Target, a bacterial UDP-glucose 4-epimerase: MASRGSVIPLWIDQIKSGKPITITDPNMTRFMMTLDDAVDLVLYAFEHGVNGDLFVQKAPAATLEVLAESLKELYRTDTEVKVIGTRHGEKLYETLVTREEMFRSEDMGEYFRVPADARDLNYDKFFVEGQEDISKVEDYHSHNTHRLDKEEMKQLLLKLPEVREDVLK

Starting binder, a nanobody: QVQLVETGGGLVQPGGSLRLSCTASGFTFSTRFMTWYRQAPGKQRELVAVIDENGDPLNYTDSVRGRFTISRDNTKNMVYLQMNSLKPEDTAVYYCNVFPRPSWGQGTQVTVSS

Structure prediction before any mutation:
């Protein structure tokens, strides 16, 4: 959520400086994963995984528009949102599991388990029978997961210590 | 695996009270924000109340502020929603949730009708 190079620290600085919030594309989405979620993922993978497994947490996402509006409301600011366009190499959404990986993945409820080894005993059966089935499988990405609305996003931002201190004196 | 079981719903007259309970398991309860949501027929699920890890309520939706109280008991892994001065527009299925995960229990029906 407040990952390295993320927009949240930038937008907070812009708000505190009385500057417009600069947004690349309001329809762009990003996964909203917290530190608590990251810790739970590591513990889950340690308990349930074997060497080479990839565990991917199911997480909600938000548009940059909703994220910016949520920050503005929390900070009680009316600063302008300035659309600056997509920079070179920026994607409109994040993909965590490709279609091919999803086809071989196991749905664990809160997580996907993606086995590393293509030599799983049932692997050839799935691919031989699954050409039509793989065409029905989609990537797991931030456009096709649960979307947070503005009120939900505001509450999630309050999990960040800086935001809580700034907003809840 | 996250498990959320809501109880305490029922039929009540306008002006009445109910106390909802949620039993939670499958995660570290004491470090997480907990929430109540509700979904009325034909409407989208909406956030009702949020409580932080320390038991301090962070927010209520405007339509329930002053009437509903969220609380938690970290020793029992339970979340509660005390609903007072109930109105017909409070009729919905109520869900608890370990915020912000997209996992839901069956919920508990609250019906406010004269």
């Amino acid at each position: 959520m407040a990952s390295r190079g993320s927009v949240i620290p930038l937008w907070i600085d812009q708000i505190k400086s009385g500057k417009p919030i600069t947004i690349t594309d309001p329809n762009m989405t990003r996964f909203m994963m917290t530190l608590d979620d990251a810790v739970d993922l590591v513990l889950y993978a340690f308990e349930h995984g074997v060497n080479g497994d990839l565990f991917v947490q199911k997480a909600p996402a938000a548009t940059l528009e909703v994220l910016a509006e949520s920050l503005k409301e929390l900070y009680r600011t009316d600063t302008e949102v300035k659309v600056i366009g997509t920079r070179h190499g920026e994607k409109l959404y994040e993909t965590l599991v490709t279609r091919e990986e999803m086809f071989r993945s196991e749905d664990m409820g809160e997580y996907f388990r993606v086995p590393a080894d293509a030599r799983d005993l049932n692997y050839d059966k799935f691919f031989v029978e699954g050409q039509e089935d793989i065409s029905k499988v989609e990537d797991y990405h931030s456009h096709n997961t649960h979307r947070l609305d503005k009120e939900e996003m505001k509450q999630l931002l309050l999990k960040l210590p800086e935001v809580r201190e700034d907003v809840l004196k | 695996q996250v498990q959320l079981v809501e109880t305490g719903g029922g039929l009540v007259q306008p002006g009445g009270s109910l106390r909802l309970s949620c039993t939670a398991s499958g995660f570290t309860f004491s470090t997480r924000f907990m929430t109540w949501y509700r979904q009325a027929p034909g409407k989208q699920r909406e956030l009702v109340a949020v409580i932080d890890e320390n038991g301090d309520p962070l927010n209520y939706t405007d339509s329930v502020r002053g009437r509903f109280t969220i609380s938690r008991d970290n020793t029992k892994n339970m979340v509660y929603l005390q609903m007072n001065s109930l109105k017909p527009e409070d009729t919905a299925v109520y869900y608890c949730n370990v915020f912000p995960r997209p996992s839901w229990g069956q919920g508990t029906q609250v019906t406010v009708s004269s």

We number both chains sequentially, without an antibody scheme. The site on the target includes an acidic patch of Asp36, Asp37 and Asp40, a loop bearing Glu110, and a helical stretch presenting Glu152, Gln155, Leu156, Leu158 and Lys159, with Arg164 nearby. Every structure and outcome we will see is computed, and none has been confirmed by experiment.

## Round 1: position 99

Placed in the starting design, p.Phe99Tyr shifts predicted binding sharply for the worse. Phe99, in the binder's CDR3, lies against target Glu152, Gln155 and Leu156. Tyrosine adds only a hydroxyl, yet no reliable pose emerges. Perhaps that polar tip finds no room or partner.

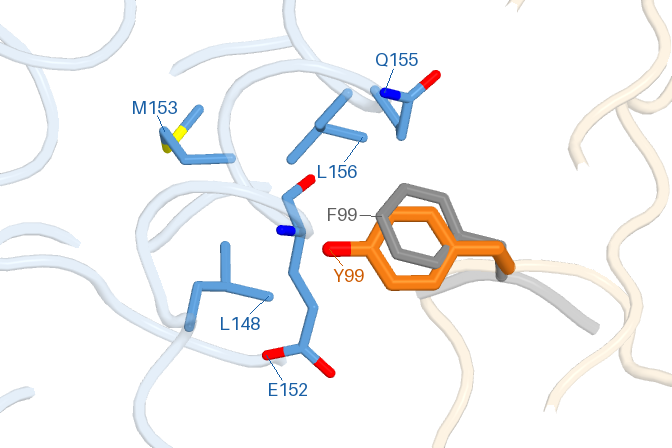
Here is p.Phe99Tyr by target Glu152, Gln155 and Leu156, with the old side chain gray, the new one orange and target residues blue. In every panel, a dashed line is a polar contact in that particular model; some don't hold up in repeat predictions, and the text doesn't count them.

## Round 2: positions 53 and 103

Should p.Glu53Arg and p.Ser103Glu be adopted, we expect the target to be held far more weakly. Binder Glu53 forms a salt bridge with target Arg164, and binder Ser103 hydrogen-bonds to target Glu110. The variant has no dependable pose. Each edit would bring like charges together, so either may be responsible.

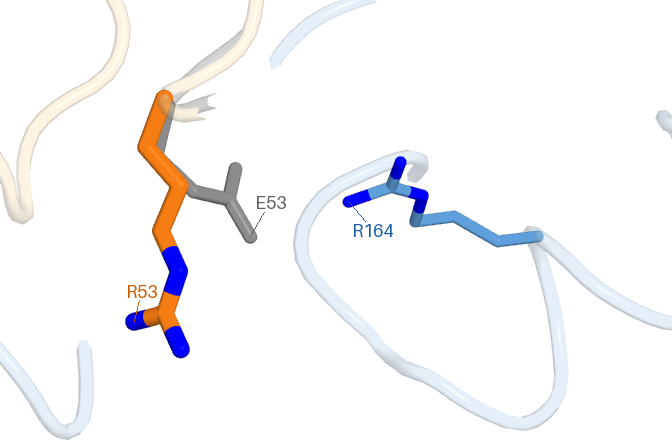
We see p.Glu53Arg by target Arg164, overlaid on the earlier pose.

## Round 3: position 32

For p.Arg32Lys, the predicted effect on binding is favorable. In CDR1, Arg32 bridges to target Asp37 and Asp40 but sits near the positive Lys159. Lysine keeps those bridges, adds one to Asp36 and escapes the like-charge contact, which plausibly explains the gain. This becomes our incumbent, the design to beat.

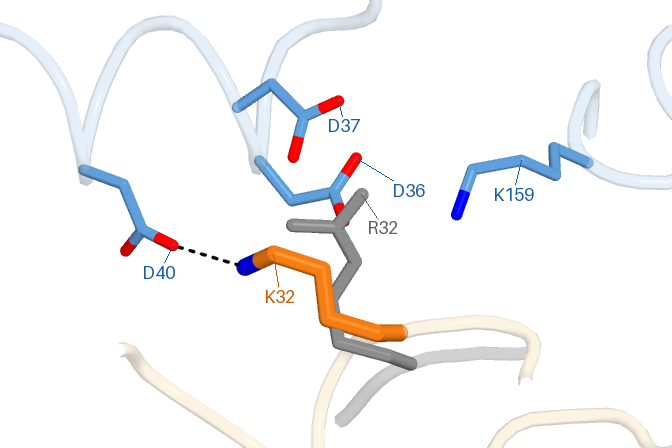
This is p.Arg32Lys among target Asp36, Asp37, Asp40 and Lys159.

## Round 4: position 33

In the incumbent, p.Phe33Tyr sets predicted binding back a long way. Binder Phe33 rests on target Leu158 and Lys159, whose long carbon chain suits a nonpolar ring. With tyrosine the pose becomes uncertain, suggesting that a hydroxyl is unwelcome here.

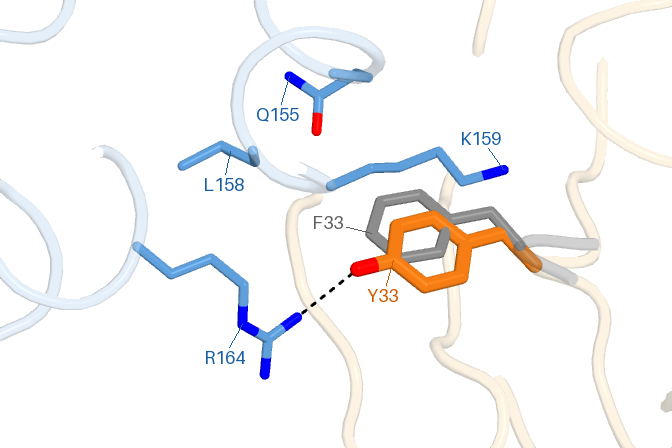
We see p.Phe33Tyr beside target Leu158 and Lys159.

## Round 5: positions 33 and 99

Adopt p.Phe33Leu and p.Phe99Glu, and the modelled grip weakens. The binder docks differently. Its Leu33 still touches target Leu158 and Lys159 and adds Gln155, while its Glu99 leaves Glu152 and Leu156 for a salt bridge with target Arg76. A charge may fit poorly in the old seat, though we cannot separate the edits.

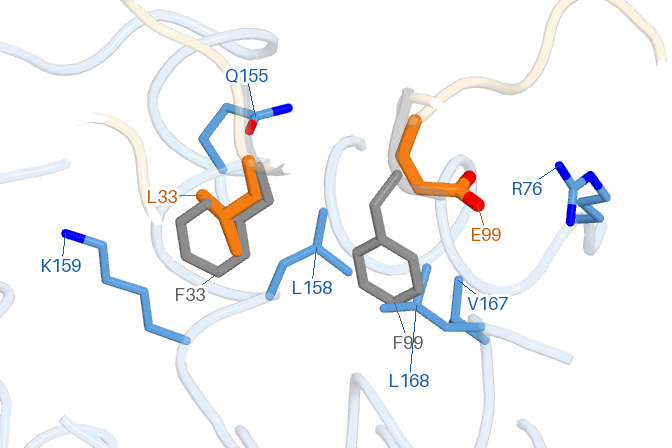
Here are p.Phe33Leu and p.Phe99Glu near target Arg76, Gln155 and Leu158, with the old binder overlaid on the new pose.

## Round 6: positions 101 and 103

The pair p.Arg101Leu and p.Ser103Pro comes out strongly unfavorable for predicted binding. Binder Arg101 bridges to target Asp37, Asp40 and Glu110, and Ser103 hydrogen-bonds to that same glutamate. Neither new side chain can offer such bonds, which may be why no trustworthy pose remains.

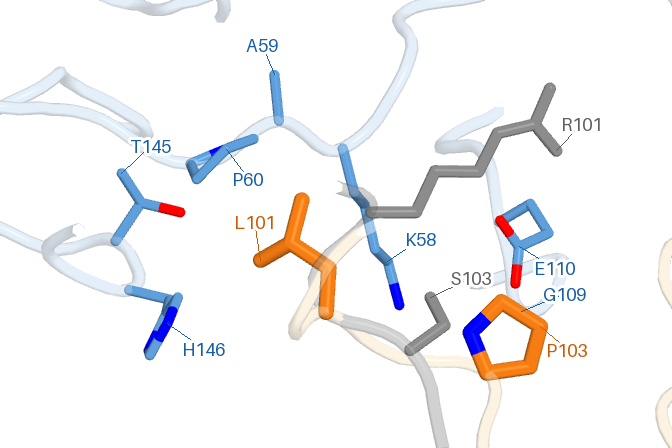
We see p.Arg101Leu and p.Ser103Pro near target Pro60, Glu110 and His146, overlaid on the earlier pose.

## Round 7: positions 28 and 52

Introducing p.Thr28Val and p.Asp52Ser moves predicted binding downward. In the incumbent, Thr28 hydrogen-bonds to target Asp40 through backbone and side chain, and Asp52 pairs with target Arg164. Neither replacement keeps a steady contact, and binder Arg101 loses its bridge to Asp37. Extra contacts from binder Phe99 apparently do not compensate.

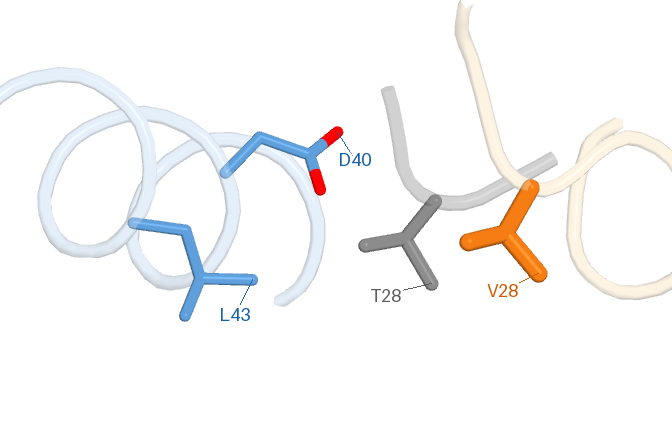
This is p.Thr28Val beside target Asp40 and Leu43.

## Round 8: positions 58 and 102

If we take p.Leu58Asn and p.Pro102Tyr, the target is expected to be held more tightly. In CDR2, Leu58 only grazes the target, whereas asparagine's amide hydrogen-bonds to target Gln155. Binder Pro102 lies on target Lys58 and Ala59, while tyrosine leans on His146. Either edit could drive the gain, which comes even though binder Arg101 lets go of Asp37 and Asp40. Both enter the incumbent.

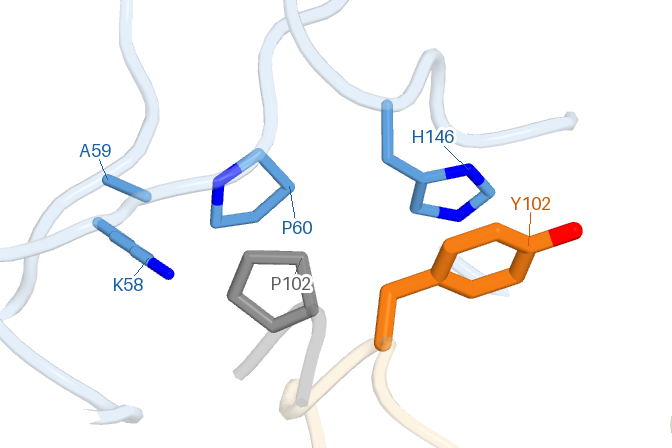
Here is p.Pro102Tyr near target Lys58, Ala59, Pro60 and His146.

## Round 9: positions 99 and 100

For p.Phe99Leu with p.Pro100Phe, the computed effect on binding is heavily unfavorable. Binder Leu99 retains only target Gln155. Binder Pro100 touches target Pro60 and Leu156, while the bulkier phenylalanine spreads over Leu148, Glu152 and Leu156. The binder's framework Tyr37 loses its hydrogen bond to Glu152, and its Asn58 loses Gln155. The ring may be displacing useful polar contacts.

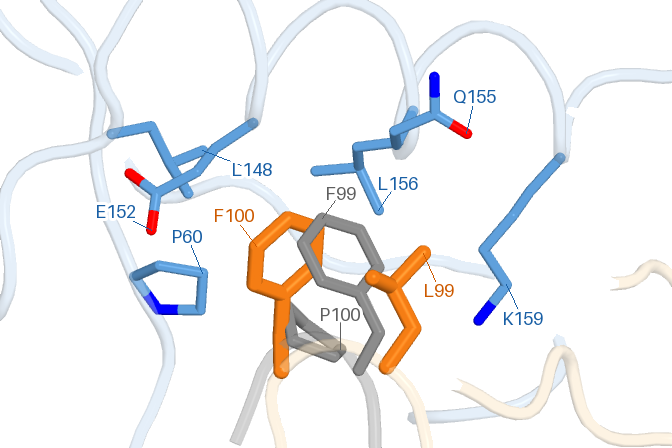
We see p.Phe99Leu and p.Pro100Phe against target Leu148, Glu152, Gln155 and Leu156.

## Round 10: positions 32 and 101

Placed in the incumbent, p.Lys32Arg and p.Arg101Glu cut predicted binding steeply. Binder Lys32 currently pairs with target Asp40, and Arg101 with target Glu110. The variant gives no credible pose. Since the starting design docks with Arg32, the likelier cause is the new acid facing Glu110.

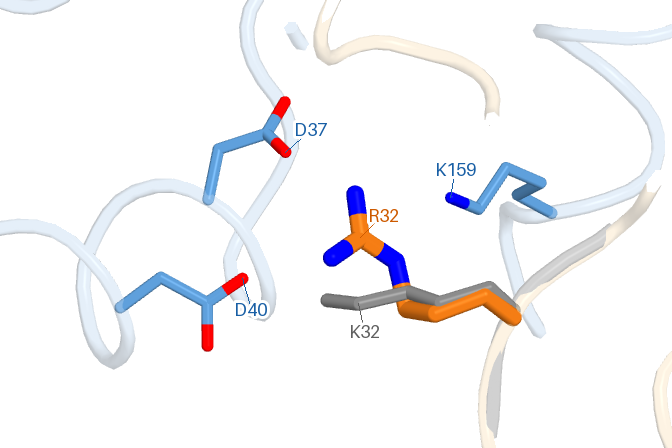
This is p.Lys32Arg near target Asp37, Asp40 and Lys159, overlaid on the earlier pose.

## Round 11: positions 58 and 101

Should we adopt p.Asn58Leu and p.Arg101Pro, the predicted hold becomes much weaker. The edits remove the amide that bonds to target Gln155 and the charge that pairs with target Glu110, and the pose is unresolved. Earlier designs dock with Leu58, so suspicion falls mainly on Pro101.

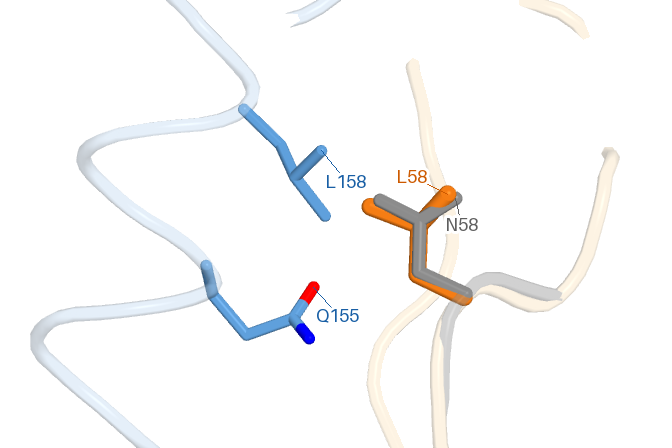
Here is p.Asn58Leu by target Gln155 and Leu158, overlaid on the earlier pose.

## Round 12: positions 33 and 52

The combination of p.Phe33Ser and p.Asp52Ala is highly unfavorable for modelled binding. Where the binder's ring covered target Leu158 and Lys159, serine just brushes Lys159, and alanine cannot bridge to target Arg164. The pose slips, and binder Asn58 loses its hydrogen bond. Both side chains are probably too short for these partners.

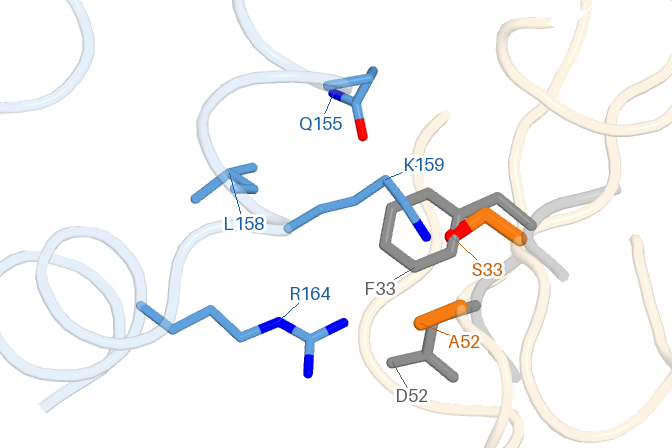
We see p.Phe33Ser and p.Asp52Ala near target Leu158, Lys159 and Arg164.

## Round 13: positions 99 and 100

Put into the incumbent, p.Phe99Leu and p.Pro100Arg shift predicted binding favorably. Binder Leu99 keeps target Gln155 and Leu156. Binder Arg100 trades proline's packing for a salt bridge to target Glu152 and a backbone hydrogen bond to His146. The pose adjusts, bringing binder Thr28 and Thr31 onto the acidic patch, while Arg101 leaves Glu110 and Tyr102 leaves His146.

Round 9 differs only at position 100, so alongside Leu99, arginine is much preferred to phenylalanine, plausibly because it complements Glu152. Both edits carry forward.

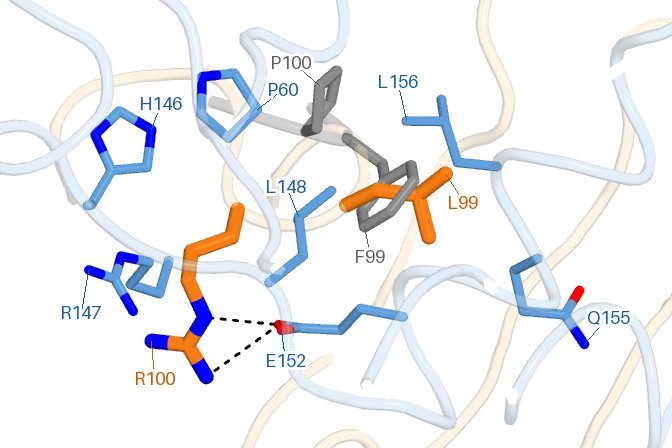
Here are p.Phe99Leu and p.Pro100Arg by target His146, Glu152, Gln155 and Leu156.

## Round 14: positions 33 and 99

With p.Phe33Lys and p.Leu99Ile adopted, we expect a far looser hold. Binder Phe33 now covers target Gln155, Leu158 and Lys159, and Leu99 touches Gln155 and Leu156. No convincing pose survives. The new lysine may repel Lys159, or isoleucine's branching may spoil the fit.

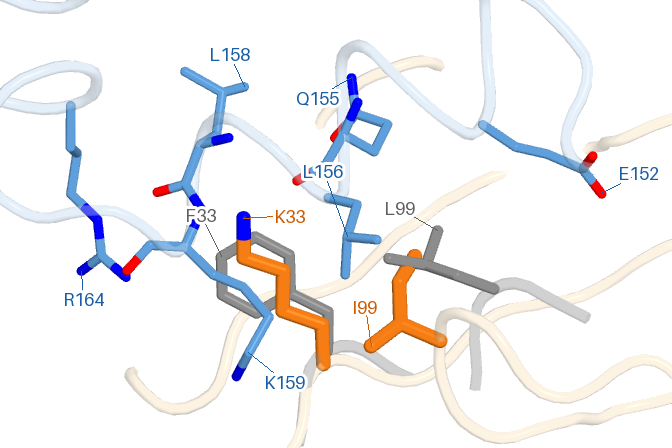
We see p.Phe33Lys and p.Leu99Ile near target Gln155, Leu156 and Lys159, overlaid on the earlier pose.

## Round 15: positions 33 and 59

For p.Phe33His and p.Asn59Gly, the predicted effect on binding is severely unfavorable, and the pose is again uncertain. Binder Asn59 only skims target Glu151 and Gln155. That points toward the more polar ring facing target Leu158, although glycine could also loosen CDR2.

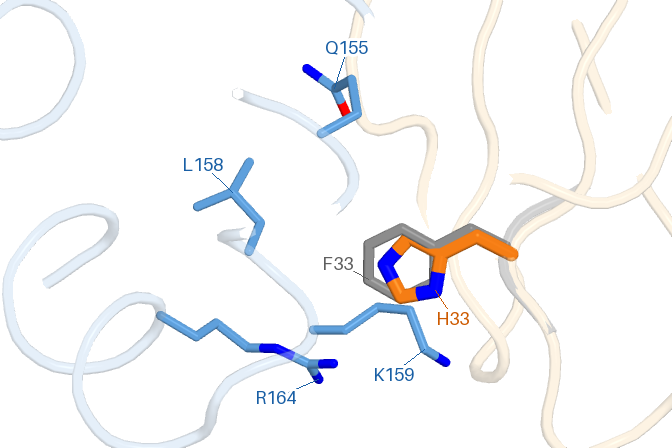
This is p.Phe33His by target Gln155, Leu158 and Lys159, overlaid on the earlier pose.

## Round 16: positions 28 and 33

Entering the incumbent, p.Thr28Phe and p.Phe33Asp lower predicted binding greatly. Binder position 28 swaps its hydrogen bonds to target Asp40 for packing on Leu43. Binder Asp33 gains a salt bridge to target Lys159 but abandons Gln155 and Leu158, and binder Thr31 loses its contacts. The new bridge seems poor repayment.

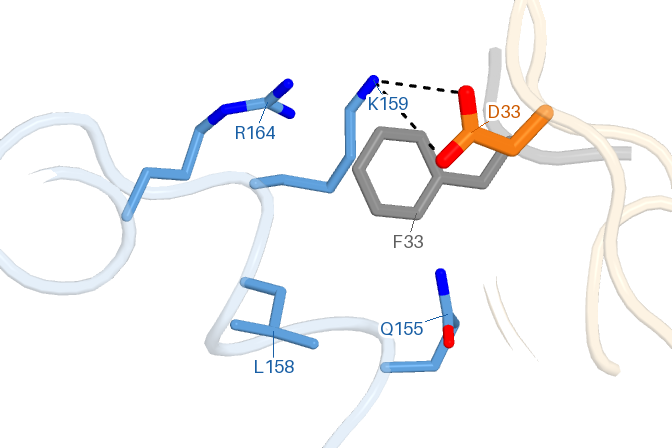
Here is p.Phe33Asp near target Gln155, Leu158 and Lys159.

## What the target wants

Our best design comes from round 13: QVQLVETGGGLVQPGGSLRLSCTASGFTFSTKFMTWYRQAPGKQRELVAVIDENGDPNNYTDSVRGRFTISRDNTKNMVYLQMNSLKPEDTAVYYCNVLRRYSWGQGTQVTVSS

It carries p.Arg32Lys, p.Leu58Asn, p.Phe99Leu, p.Pro100Arg and p.Pro102Tyr, and is predicted to bind far better than the start, with a confidently modelled interface.

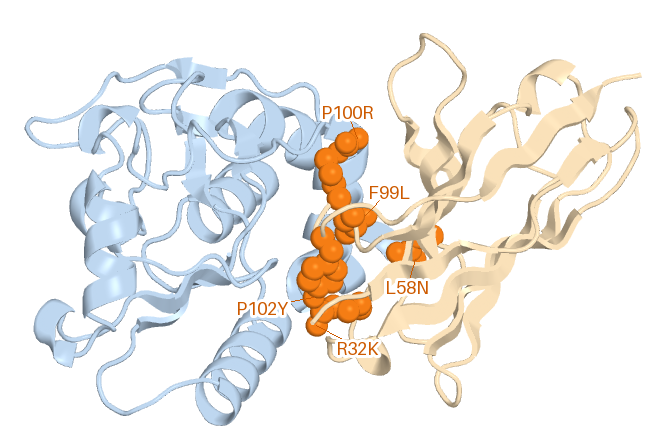
The whole final complex shows the target in pale blue, the binder in pale orange and the changed side chains as orange spheres.

The predictions favor nonpolar side chains against the target's Gln155 to Lys159 stretch: phenylalanine at binder position 33, and leucine or phenylalanine at 99. Around these they favor positive charges facing the target's acids, with Lys32 at the aspartate patch, Arg100 at Glu152 and Arg101, which ends up at Asp37. Binder Glu53 supplies the opposite charge for target Arg164.

The favored design also hydrogen-bonds through binder Thr28 to Asp40, Thr31 to Asp36, Tyr37 to Glu152, Asn58 to Gln155 and Ser103 to Glu110. Many of these positions change only in pairs or not at all, so their individual worth is uncertain.

The predictions argue against tyrosine at 33 or 99, even as a single edit. Less directly, they argue against other replacements for Phe33, phenylalanine at 100, removing Arg101, stripping polar contacts from the rim, and setting like charges face to face.